# Replacements in an antibody Fv against a Rhizobium DUF1905 protein

Target, a DUF1905 domain-containing protein from Rhizobium: MEFEAEIWKYEGPGGWHFVTVPGDIGFQIKAENGFDGPGWGMIKVRATVQGASVETSIFPDKTSGSYLLPLKASLRKAARLAAGDTIRVRLNIIA

Starting Fv: VH: EVQLVESGGGLVQPGGSLRLSCAASGFTIEYNLIHWVRQAPGKGLEWVASINPFVEETSYADSVKGRFTISADTSKNTAYLQMNSLRAEDTAVYYCARAALYISLRGGNVKVDYWGQGTLVTVSS VL: DIQMTQSPSSLSASVGDRVTITCRASQSVNSRYFAWYQQKPGKAPKLLIYSASTLQSGVPSRFSGSRSGTDFTLTISSLQPEDFATYYCQQINTESRLTFGQGTKVELK

A model of the two together, with the target as the first chain:
């Protein structure tokens, strides 16, 4: 699954930087993989940004009705990414 | 039960180094902010450093920036504080503490609800 | 960084007294990230109140917190023998930087 999204910084502790998965892609992910089990509803993914891949999780987001993809500090530094940048993301669901 | 156990404190000379460990049990550090907070003898609480282990984001008090490094090993459920270039004013009991990040993302509140027992670091000639 | 100034620095009180401790932030802080702690000698701090006014589980209802502008207040409605301790306010900001007040020691009169 591929999309473009803008990086935004969470207004709260933790130093989180996210992209929001577009609604149509988020709906497909939820329909195929998502559920409310005993966990937090996170889904393990491999995210590829600018040719770099990382294993991480996407978090369900009530505000968008979709998922948030967190961007690790090491990825943002290596790829010179900041809040406000638009990036192309490839997601592969791992489990 | 949630527990945090600090270790690695001791006596060290100025300019020396120590590595503190914060071993967690009863929860996974990956989804929590982990803080180091210190208290010099007879003094108040002073924040030292924090880590979000999930994304490896760190923050440091100005008094330790460049000398101390916070890190986490989620496979060992343990956070660390590497302290280099130690000074007499770094003498304190060092606590580790947690705050749940997931609650914060879901519109919950960030609260530092569990603290370890502390480990003493003494920097003296 | 945000400075947190507590007043008073210490106070003496009797069992049954109403005690009020004020914490002034040097700039606006988010109530969601403001907390009060109790610390007894030789012990780690204990969370009393989070989100400025929400009581932590297991904390007696005689403790309460409130806010007016940049002033946050901890109130003990009727002081008990176990409440003689040092109290700290604390905030965390969007850069994950914590600031504690300098502490208020509550002593038996």
């Amino acid at each position: 699954m591929e999309f473009e999204a803008e990086i935004w910084k969470y207004e709260g502790p933790g130093g989180w930087h996210f992209v929001t998965v577009p609604g149509d892609i988020g709906f497909q992910i939820k329909a195929e993989n998502g559920f409310d089990g005993p966990g937090w509803g996170m889904i393990k993914v491999r995210a590829t940004v600018q040719g770099a891949s990382v294993e991480t999780s996407i978090f369900p987001d009530k505000t968008s009705g979709s998922y948030l993809l967190p961007l690790k500090a090491s990825l943002r530094k290596a790829a010179r990414l900041a809040a406000g940048d638009t990036i192309r993301v490839r997601l592969n669901i791992i489990a | 039960e949630v527990q945090l156990v600090e270790s690695g404190g001791g006596l060290v000379q100025p300019g020396g180094s120590l590595r503190l460990s914060c071993a967690a049990s009863g929860f996974t550090i990956e989804y929590n902010l982990i803080h180091w907070v210190r208290q010099a003898p007879g003094k108040g609480l002073e924040w030292v450093a924090s880590i979000n282990p999930f994304v490896e984001e760190t923050s440091y008090a100005d008094s330790v920036k460049g000398r101390f490094t916070i890190s986490a090993d989620t496979s060992k459920n343990t956070a660390y504080l590497q302290m280099n270039s130690l000074r007499a004013e770094d003498t304190a009991v060092y606590y580790c503490a947690r705050a749940a990040l997931y609650i914060s993302l879901r519109g919950g509140n960030v609260k530092v609800d569990y603290w370890g027992q502390g480990t003493l670091v003494t920097v003296s000639s | 960084d945000i400075q947190m100034t507590q007043s008073p620095s210490s106070l003496s009180a009797s069992v049954g007294d109403r005690v009020t401790i004020t914490c002034r932030a040097s700039q606006s802080v988010n109530s969601r990230y403001f907390a009060w702690y109790q610390q007894k000698p030789g012990k780690a701090p204990k969370l009393l109140i989070y989100s400025a006014s929400t009581l932590q589980s297991g904390v007696p209802s005689r403790f309460s917190g409130s806010r007016s502008g940049t002033d946050f207040t901890l109130t003990i409605s009727s002081l008990q023998p176990e409440d003689f301790a040092t109290y700290y306010c604390q905030q965390i900001n969007t850069e994950s930087r914590l600031t504690f007040g300098q502490g208020t020691k509550v002593e038996l009169k």

The site comprised a glycine-rich loop from Tyr10 to Trp16, a strand surface bearing Phe18, Thr56, Ser57, Phe59 and Pro70, and a basic stretch around Lys72 and Arg76. Initially, VH CDR-H2 lay against Trp16 and the basic stretch, CDR-H3 reached the aromatic residues, and VL met the loop around Pro13.

Binder residues carry VH or VL below, and all others belong to the target. Numbering is sequential along each chain. All structures and effects on binding were computed predictions, not measurements.

## VH Ala100Phe/Lys111Arg

In predicted binding, the VH Ala100Phe/Lys111Arg mutant underperformed the running best, the starting Fv. Neither original residue had a stable target contact. VH Phe100 only grazed Trp40, and VH Arg111 remained unengaged. Elsewhere VH Leu33 gained contact with Gly14, so the contacts did not explain the decline.

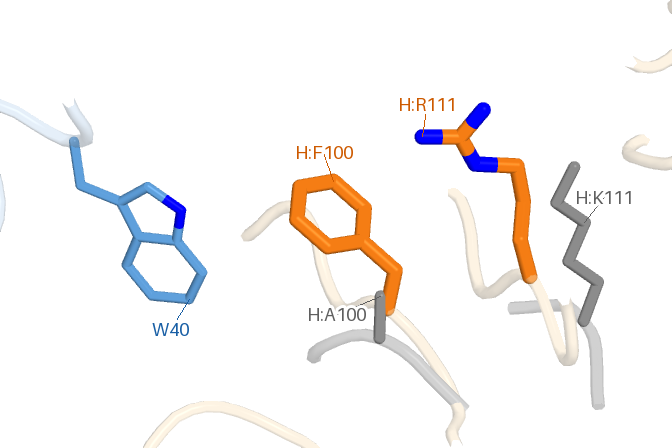
VH Ala100Phe/Lys111Arg with target Trp40, showing old side chains in gray, new ones in orange and the target in blue. These views use one predicted model apiece and draw its polar contacts as dashes; only those that persist from model to model count as bonds in the text.

## VH Phe54Tyr/Leu105Pro

Predicted affinity declined from the running best with VH Phe54Tyr/Leu105Pro. VH Tyr54 kept most of the phenylalanine's packing and added hydrogen bonds to Thr56 and the Ser57 backbone. VH Leu105 had nestled among Tyr10, Trp16, Phe18 and Phe59, whereas proline lay against Asp61 and Thr63. Losing that hydrophobic packing may have outweighed the new bonds.

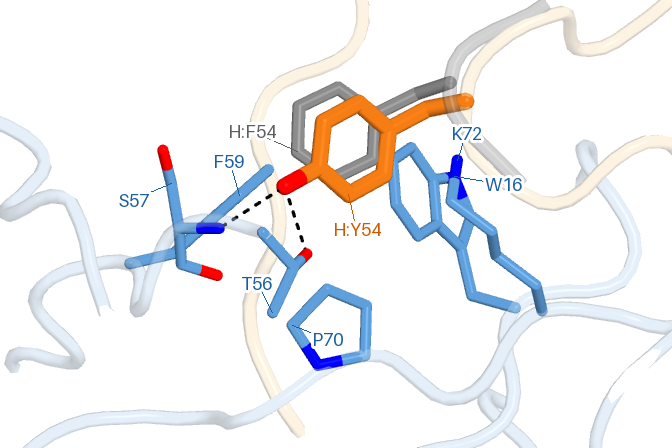
VH Phe54Tyr with target Trp16, Thr56, Ser57, Phe59 and Pro70.

## VH Leu33Tyr/Leu101Lys/Leu105Arg

With VH Leu33Tyr/Leu101Lys/Leu105Arg in place, the Fv was predicted to bind more loosely. VH Tyr33 turned a marginal contact into hydrogen bonds with Trp16 and the Pro13 backbone. VH Lys101 still met Trp16 but brought a charge to it. VH Arg105 left the aromatic cluster, forming a salt bridge with Asp61 and a hydrogen bond to Thr20. These polar gains may not have repaid the lost packing.

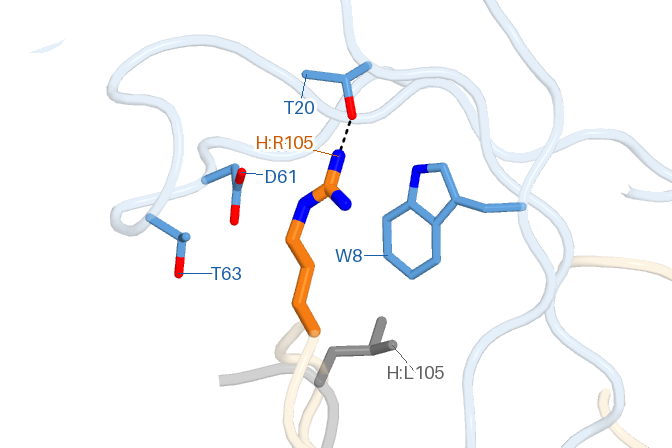
VH Leu105Arg with target Trp8, Thr20, Asp61 and Thr63, the old binder overlaid on the new pose.

## VH Phe54Tyr / VL Thr94Ser

The VH Phe54Tyr / VL Thr94Ser mutant fell short of the running best in modelled binding. VH Tyr54 hydrogen-bonded to Thr56 and the Pro70 backbone but gave up packing against Ser57 and Phe59. VL Ser94, lacking threonine's methyl group, only brushed Glu11 and Gly12, where threonine had rested. Either loss could have contributed.

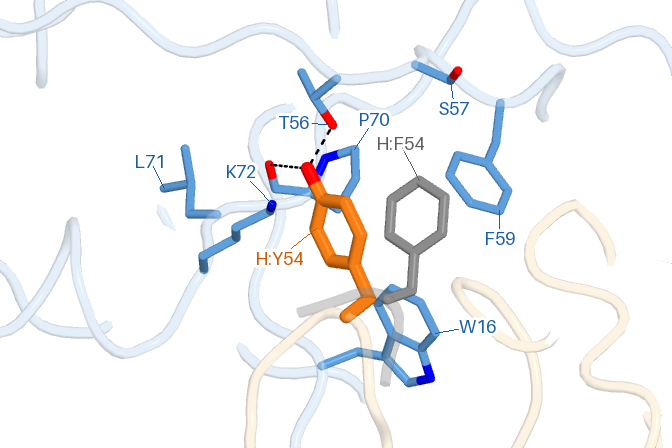
VH Phe54Tyr with target Trp16, Thr56, Ser57, Phe59 and Pro70.

## VH Asn52Ile / VL Glu95Ile

Predicted affinity dropped far below the running best with VH Asn52Ile / VL Glu95Ile. VH Asn52 had hydrogen-bonded to the Gly14 backbone, and VL Glu95 had formed a salt bridge with Lys9. An isoleucine side chain can do neither, which may explain the drop, although the mutant could not be placed reliably on the target.

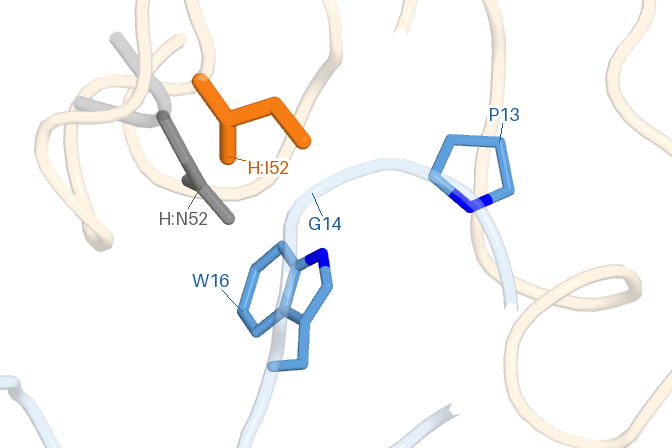
VH Asn52Ile with target Pro13, Gly14 and Trp16.

## VH Tyr102Glu/Leu105Ile

Once VH Tyr102Glu/Leu105Ile was introduced, modelled binding loosened. VH Glu102 lost the tyrosine's contact with Trp40, and VH Ile105 did not hold the aromatic cluster. Isoleucine branches closer to the backbone than leucine, so shape may have mattered as well as hydrophobicity, though the replacements were not separated.

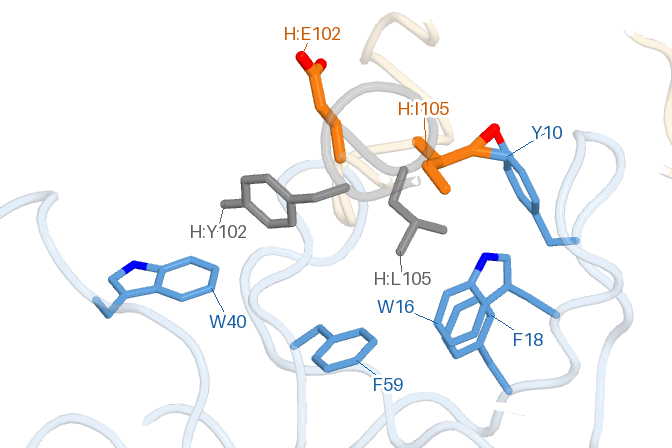
VH Tyr102Glu/Leu105Ile with target Tyr10, Trp16, Phe18, Trp40 and Phe59.

## VH Glu57Arg / VL Tyr33Leu

The VH Glu57Arg / VL Tyr33Leu mutant trailed the running best in predicted binding. Reversing the charge removed the salt bridge to Arg76 and put VH Arg57 near Lys9, probably a repulsive pairing. VL Leu33 preserved the contact with Pro13. The Fv also shifted, pairing VH Glu30 with Lys72 but drawing VH Phe54 off Phe59.

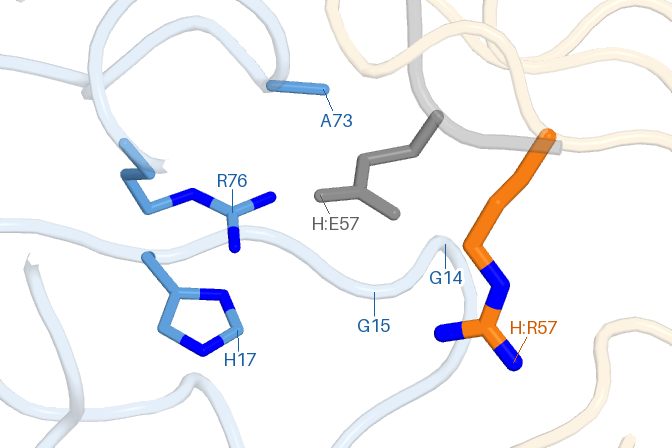
VH Glu57Arg with target Gly15, Ala73 and Arg76.

## VH Tyr31Met/Glu57His

Predicted affinity showed no real departure from the running best with VH Tyr31Met/Glu57His, and the pair was not kept. VH Met31 met Phe59, whereas tyrosine had met Met42. VH His57 lay along Gly14 and Gly15 without the Arg76 salt bridge. In the shifted pose VH Glu30 paired with Lys72, so gains and losses may have cancelled.

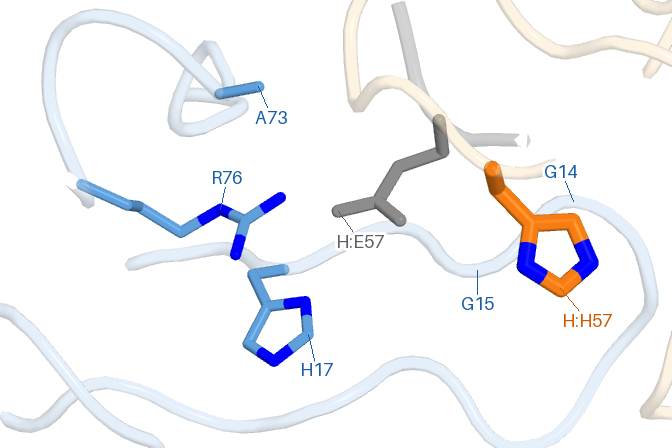
VH Glu57His with target Gly14, Gly15, Ala73 and Arg76.

## VH Leu33Gln/Leu105Phe

Carrying VH Leu33Gln/Leu105Phe, the Fv was predicted to bind far more loosely. VH Gln33 settled against Gly14, which leucine had only skimmed. VH Phe105 lost the leucine's contacts with the aromatic cluster, and VH Val55 parted from Lys72. The larger, rigid ring may not have fitted where leucine had.

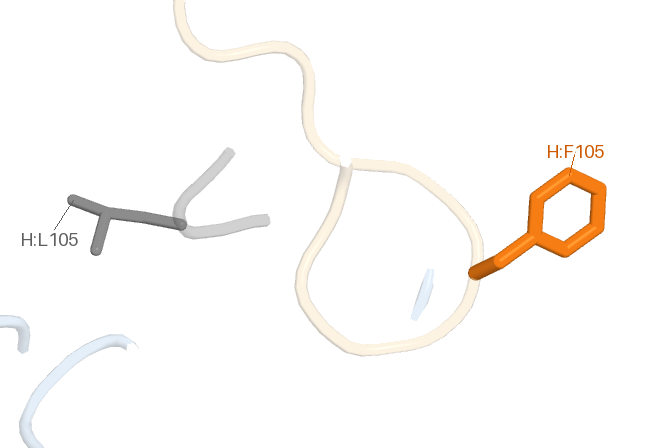
VH Leu105Phe, the old binder overlaid on the new pose, with no target residue near enough to draw.

## VH Leu105Ile / VL Tyr33Pro

The VH Leu105Ile / VL Tyr33Pro mutant greatly underperformed the running best in computed binding. VH Ile105 again disengaged from the aromatic cluster, while VL Pro33 lost the tyrosine's packing against Pro13. Weakening both chains' hold at once may explain why this fell further than the earlier VH Leu105Ile mutant.

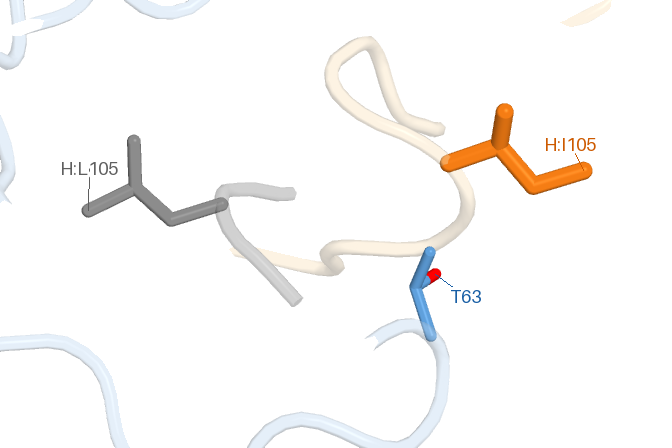
VH Leu105Ile with target Thr63, the old binder overlaid on the new pose.

## VH Phe54Tyr/Arg106Gly/Gly108Ser

Computed affinity declined from the running best with VH Phe54Tyr/Arg106Gly/Gly108Ser. VH Tyr54 hydrogen-bonded to Thr56 and the Ser57 backbone but left Phe59. VH position 106 stayed peripheral, and VH Ser108 gained a hydrogen bond to Tyr10. Lost ring packing or altered CDR-H3 flexibility could have been responsible.

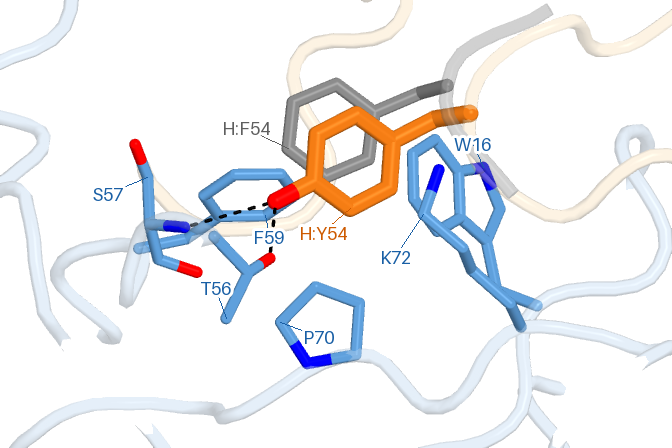
VH Phe54Tyr with target Trp16, Thr56, Ser57 and Phe59.

## VH Phe54Tyr/Ala100Phe/Lys111Arg

With VH Phe54Tyr/Ala100Phe/Lys111Arg, the Fv was expected to bind more loosely. VH Tyr54 again exchanged packing against Ser57 and Phe59 for hydrogen bonds, and neither VH Phe100 nor VH Arg111 engaged the target. VH Tyr102 also lost Trp40. Adding the tyrosine thus did not rescue the pair tried earlier.

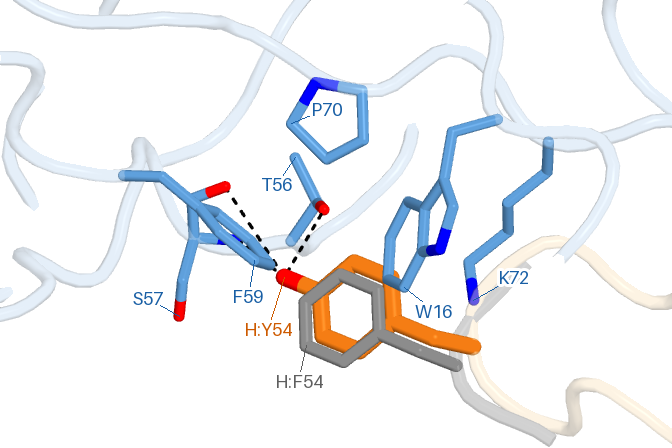
VH Phe54Tyr with target Thr56, Ser57, Phe59, Pro70 and Lys72.

## VH Val55Thr/Gly107Tyr

The VH Val55Thr/Gly107Tyr mutant outperformed the running best in predicted binding and took its place. VH Val55 had contacted Trp16, Lys72 and Ala73. Threonine, similar in shape but bearing a hydroxyl, kept Trp16, hydrogen-bonded to the Gly14 backbone and bonded to Arg76 through its own backbone. VH Tyr107, like the glycine, made no lasting contact.

Elsewhere, VH Glu30 paired with Lys72, VH Tyr31 moved from Met42 to Ser57 and Phe59, and VH Phe54 left Phe59. A hydroxyl plausibly suited the exposed backbone of the glycine-rich loop, but VH Tyr107 could also have helped by reshaping CDR-H3.

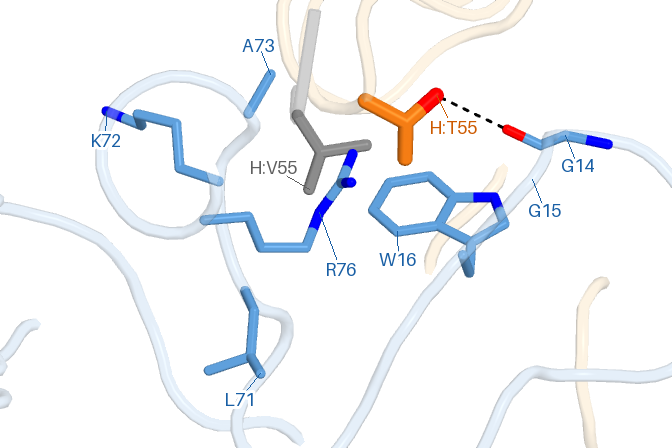
VH Val55Thr with target Gly14, Gly15, Trp16, Ala73 and Arg76.

## VH Asn52Arg/Leu101Phe / VL Ile92Ser

Predicted affinity fell steeply from the new running best with VH Asn52Arg/Leu101Phe / VL Ile92Ser. VH Arg52 kept Trp16 but lost the hydrogen bond to Gly14, while VH Phe101 added Phe59 to its Trp16 contact. VL Ser92 lost the isoleucine's hold on Pro13, which VH Val110 and VL Tyr33 also released. A weaker grip on this loop probably outweighed the added aromatic contact.

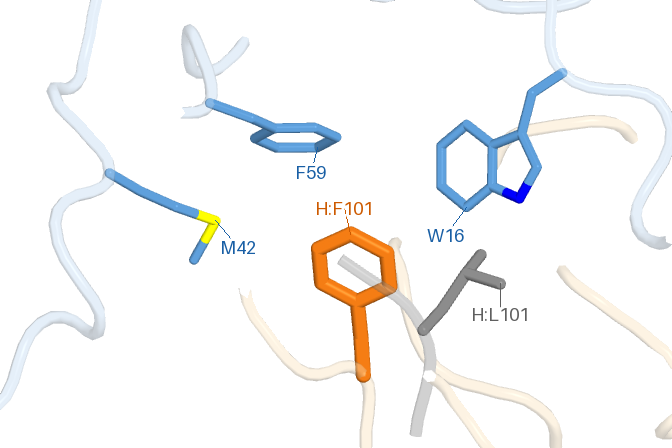
VH Leu101Phe with target Trp16, Met42 and Phe59.

## VH Tyr31Phe/Tyr102Asp/Leu105Ser

Once VH Tyr31Phe/Tyr102Asp/Leu105Ser was introduced, the Fv bound more loosely in the model. VH Phe31 lost the hydrogen bond to the Ser57 backbone but packed more broadly. In the running best, VH Tyr102 had rested on Phe59 and the VH Leu105 backbone had bonded to Tyr10; their small polar replacements made only glancing contacts. These losses, and a broken salt bridge between VH Glu56 and Lys77, may account for the decline.

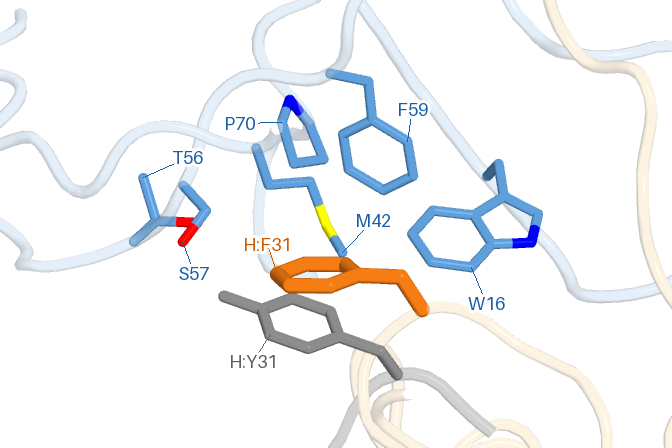
VH Tyr31Phe with target Trp16, Met42, Ser57 and Phe59.

## VH Thr58Ile / VL Thr94Ser

The VH Thr58Ile / VL Thr94Ser mutant surpassed the running best in modelled binding, and both replacements were carried forward. VH position 58 had no persistent target contact before or after, and VL Ser94 merely skimmed the loop where threonine had leaned on Gly12. The contacts did not explain the gain.

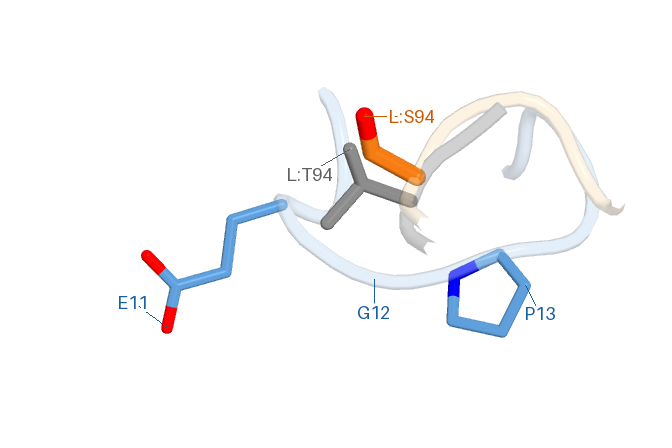
VL Thr94Ser with target Glu11, Gly12 and Pro13.

## VH Tyr31Phe/Phe54Tyr/Leu105Pro

Predicted affinity improved over the running best with VH Tyr31Phe/Phe54Tyr/Leu105Pro, which was kept. VH Phe31 gave up Met42 and the hydrogen bonds to Ser57 but still packed against Trp16, Ser57 and Phe59. VH Tyr54 retained all the phenylalanine's contacts and added hydrogen bonds to Thr56 and the Pro70 backbone. VH position 105 was unengaged before and after, while VH Ile103 gained Phe18 and Phe59.

VH Phe54Tyr/Leu105Pro had lowered predicted affinity in the starting Fv. Here neither replacement sacrificed packing at its own position, which may explain the reversal, although VH Tyr31Phe could share the credit.

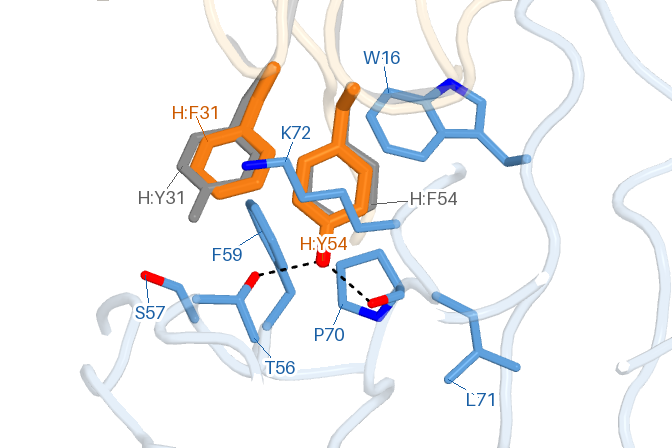
VH Tyr31Phe/Phe54Tyr with target Trp16, Thr56, Ser57, Phe59 and Pro70.

## Overall best: VH Tyr31Phe/Phe54Tyr/Val55Thr/Thr58Ile/Leu105Pro/Gly107Tyr / VL Thr94Ser

This design was predicted to bind far better than the starting Fv, and its interface was modelled with confidence.

Final Fv: VH: EVQLVESGGGLVQPGGSLRLSCAASGFTIEFNLIHWVRQAPGKGLEWVASINPYTEEISYADSVKGRFTISADTSKNTAYLQMNSLRAEDTAVYYCARAALYISPRYGNVKVDYWGQGTLVTVSS VL: DIQMTQSPSSLSASVGDRVTITCRASQSVNSRYFAWYQQKPGKAPKLLIYSASTLQSGVPSRFSGSRSGTDFTLTISSLQPEDFATYYCQQINSESRLTFGQGTKVELK

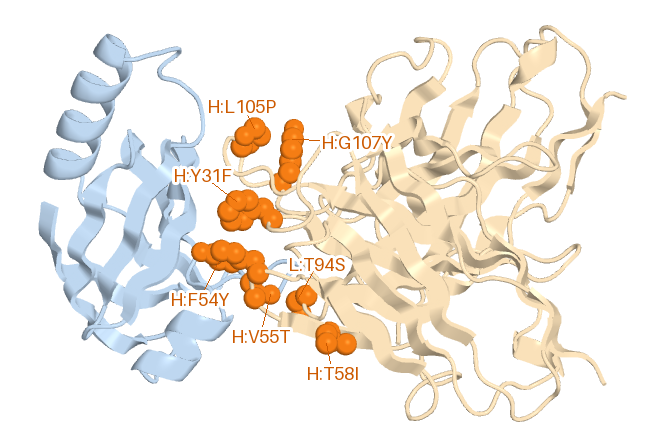
The final complex, with the target pale blue, the Fv pale orange and side chains that differ from the start as orange spheres.

## What the predictions favored

The predictions favored a hydrophobic cover over Trp16 and the neighbouring strands, supplied by aromatic rings at VH 31 and VH 54 and aliphatic side chains at VH 101 and VH 103. The Gly14 backbone was matched by small hydrogen-bonding residues, namely VH Asn52, VH Thr55 and VL Ser96, while VL Tyr33 and VL Ile92 covered Pro13. Complementary charges completed the final interface: VH Glu30 with Lys72, VH Glu56 with Lys77, and VH Arg106 with Asp61.

Some preferences depended on the background. Every mutant that replaced VH Leu105 while it filled the aromatic cluster lost predicted affinity, and proline was accepted only after that leucine had disengaged. Likewise, VH Tyr54 featured in an improvement only when its hydrogen bonds came without lost packing.

Because replacements were always combined, advice on single positions remains an inference. The predictions argued against isoleucine or arginine at VH 52, arginine at VH 57 near Lys9, stripping the packing from Pro13, and trading established hydrophobic contacts for new polar ones.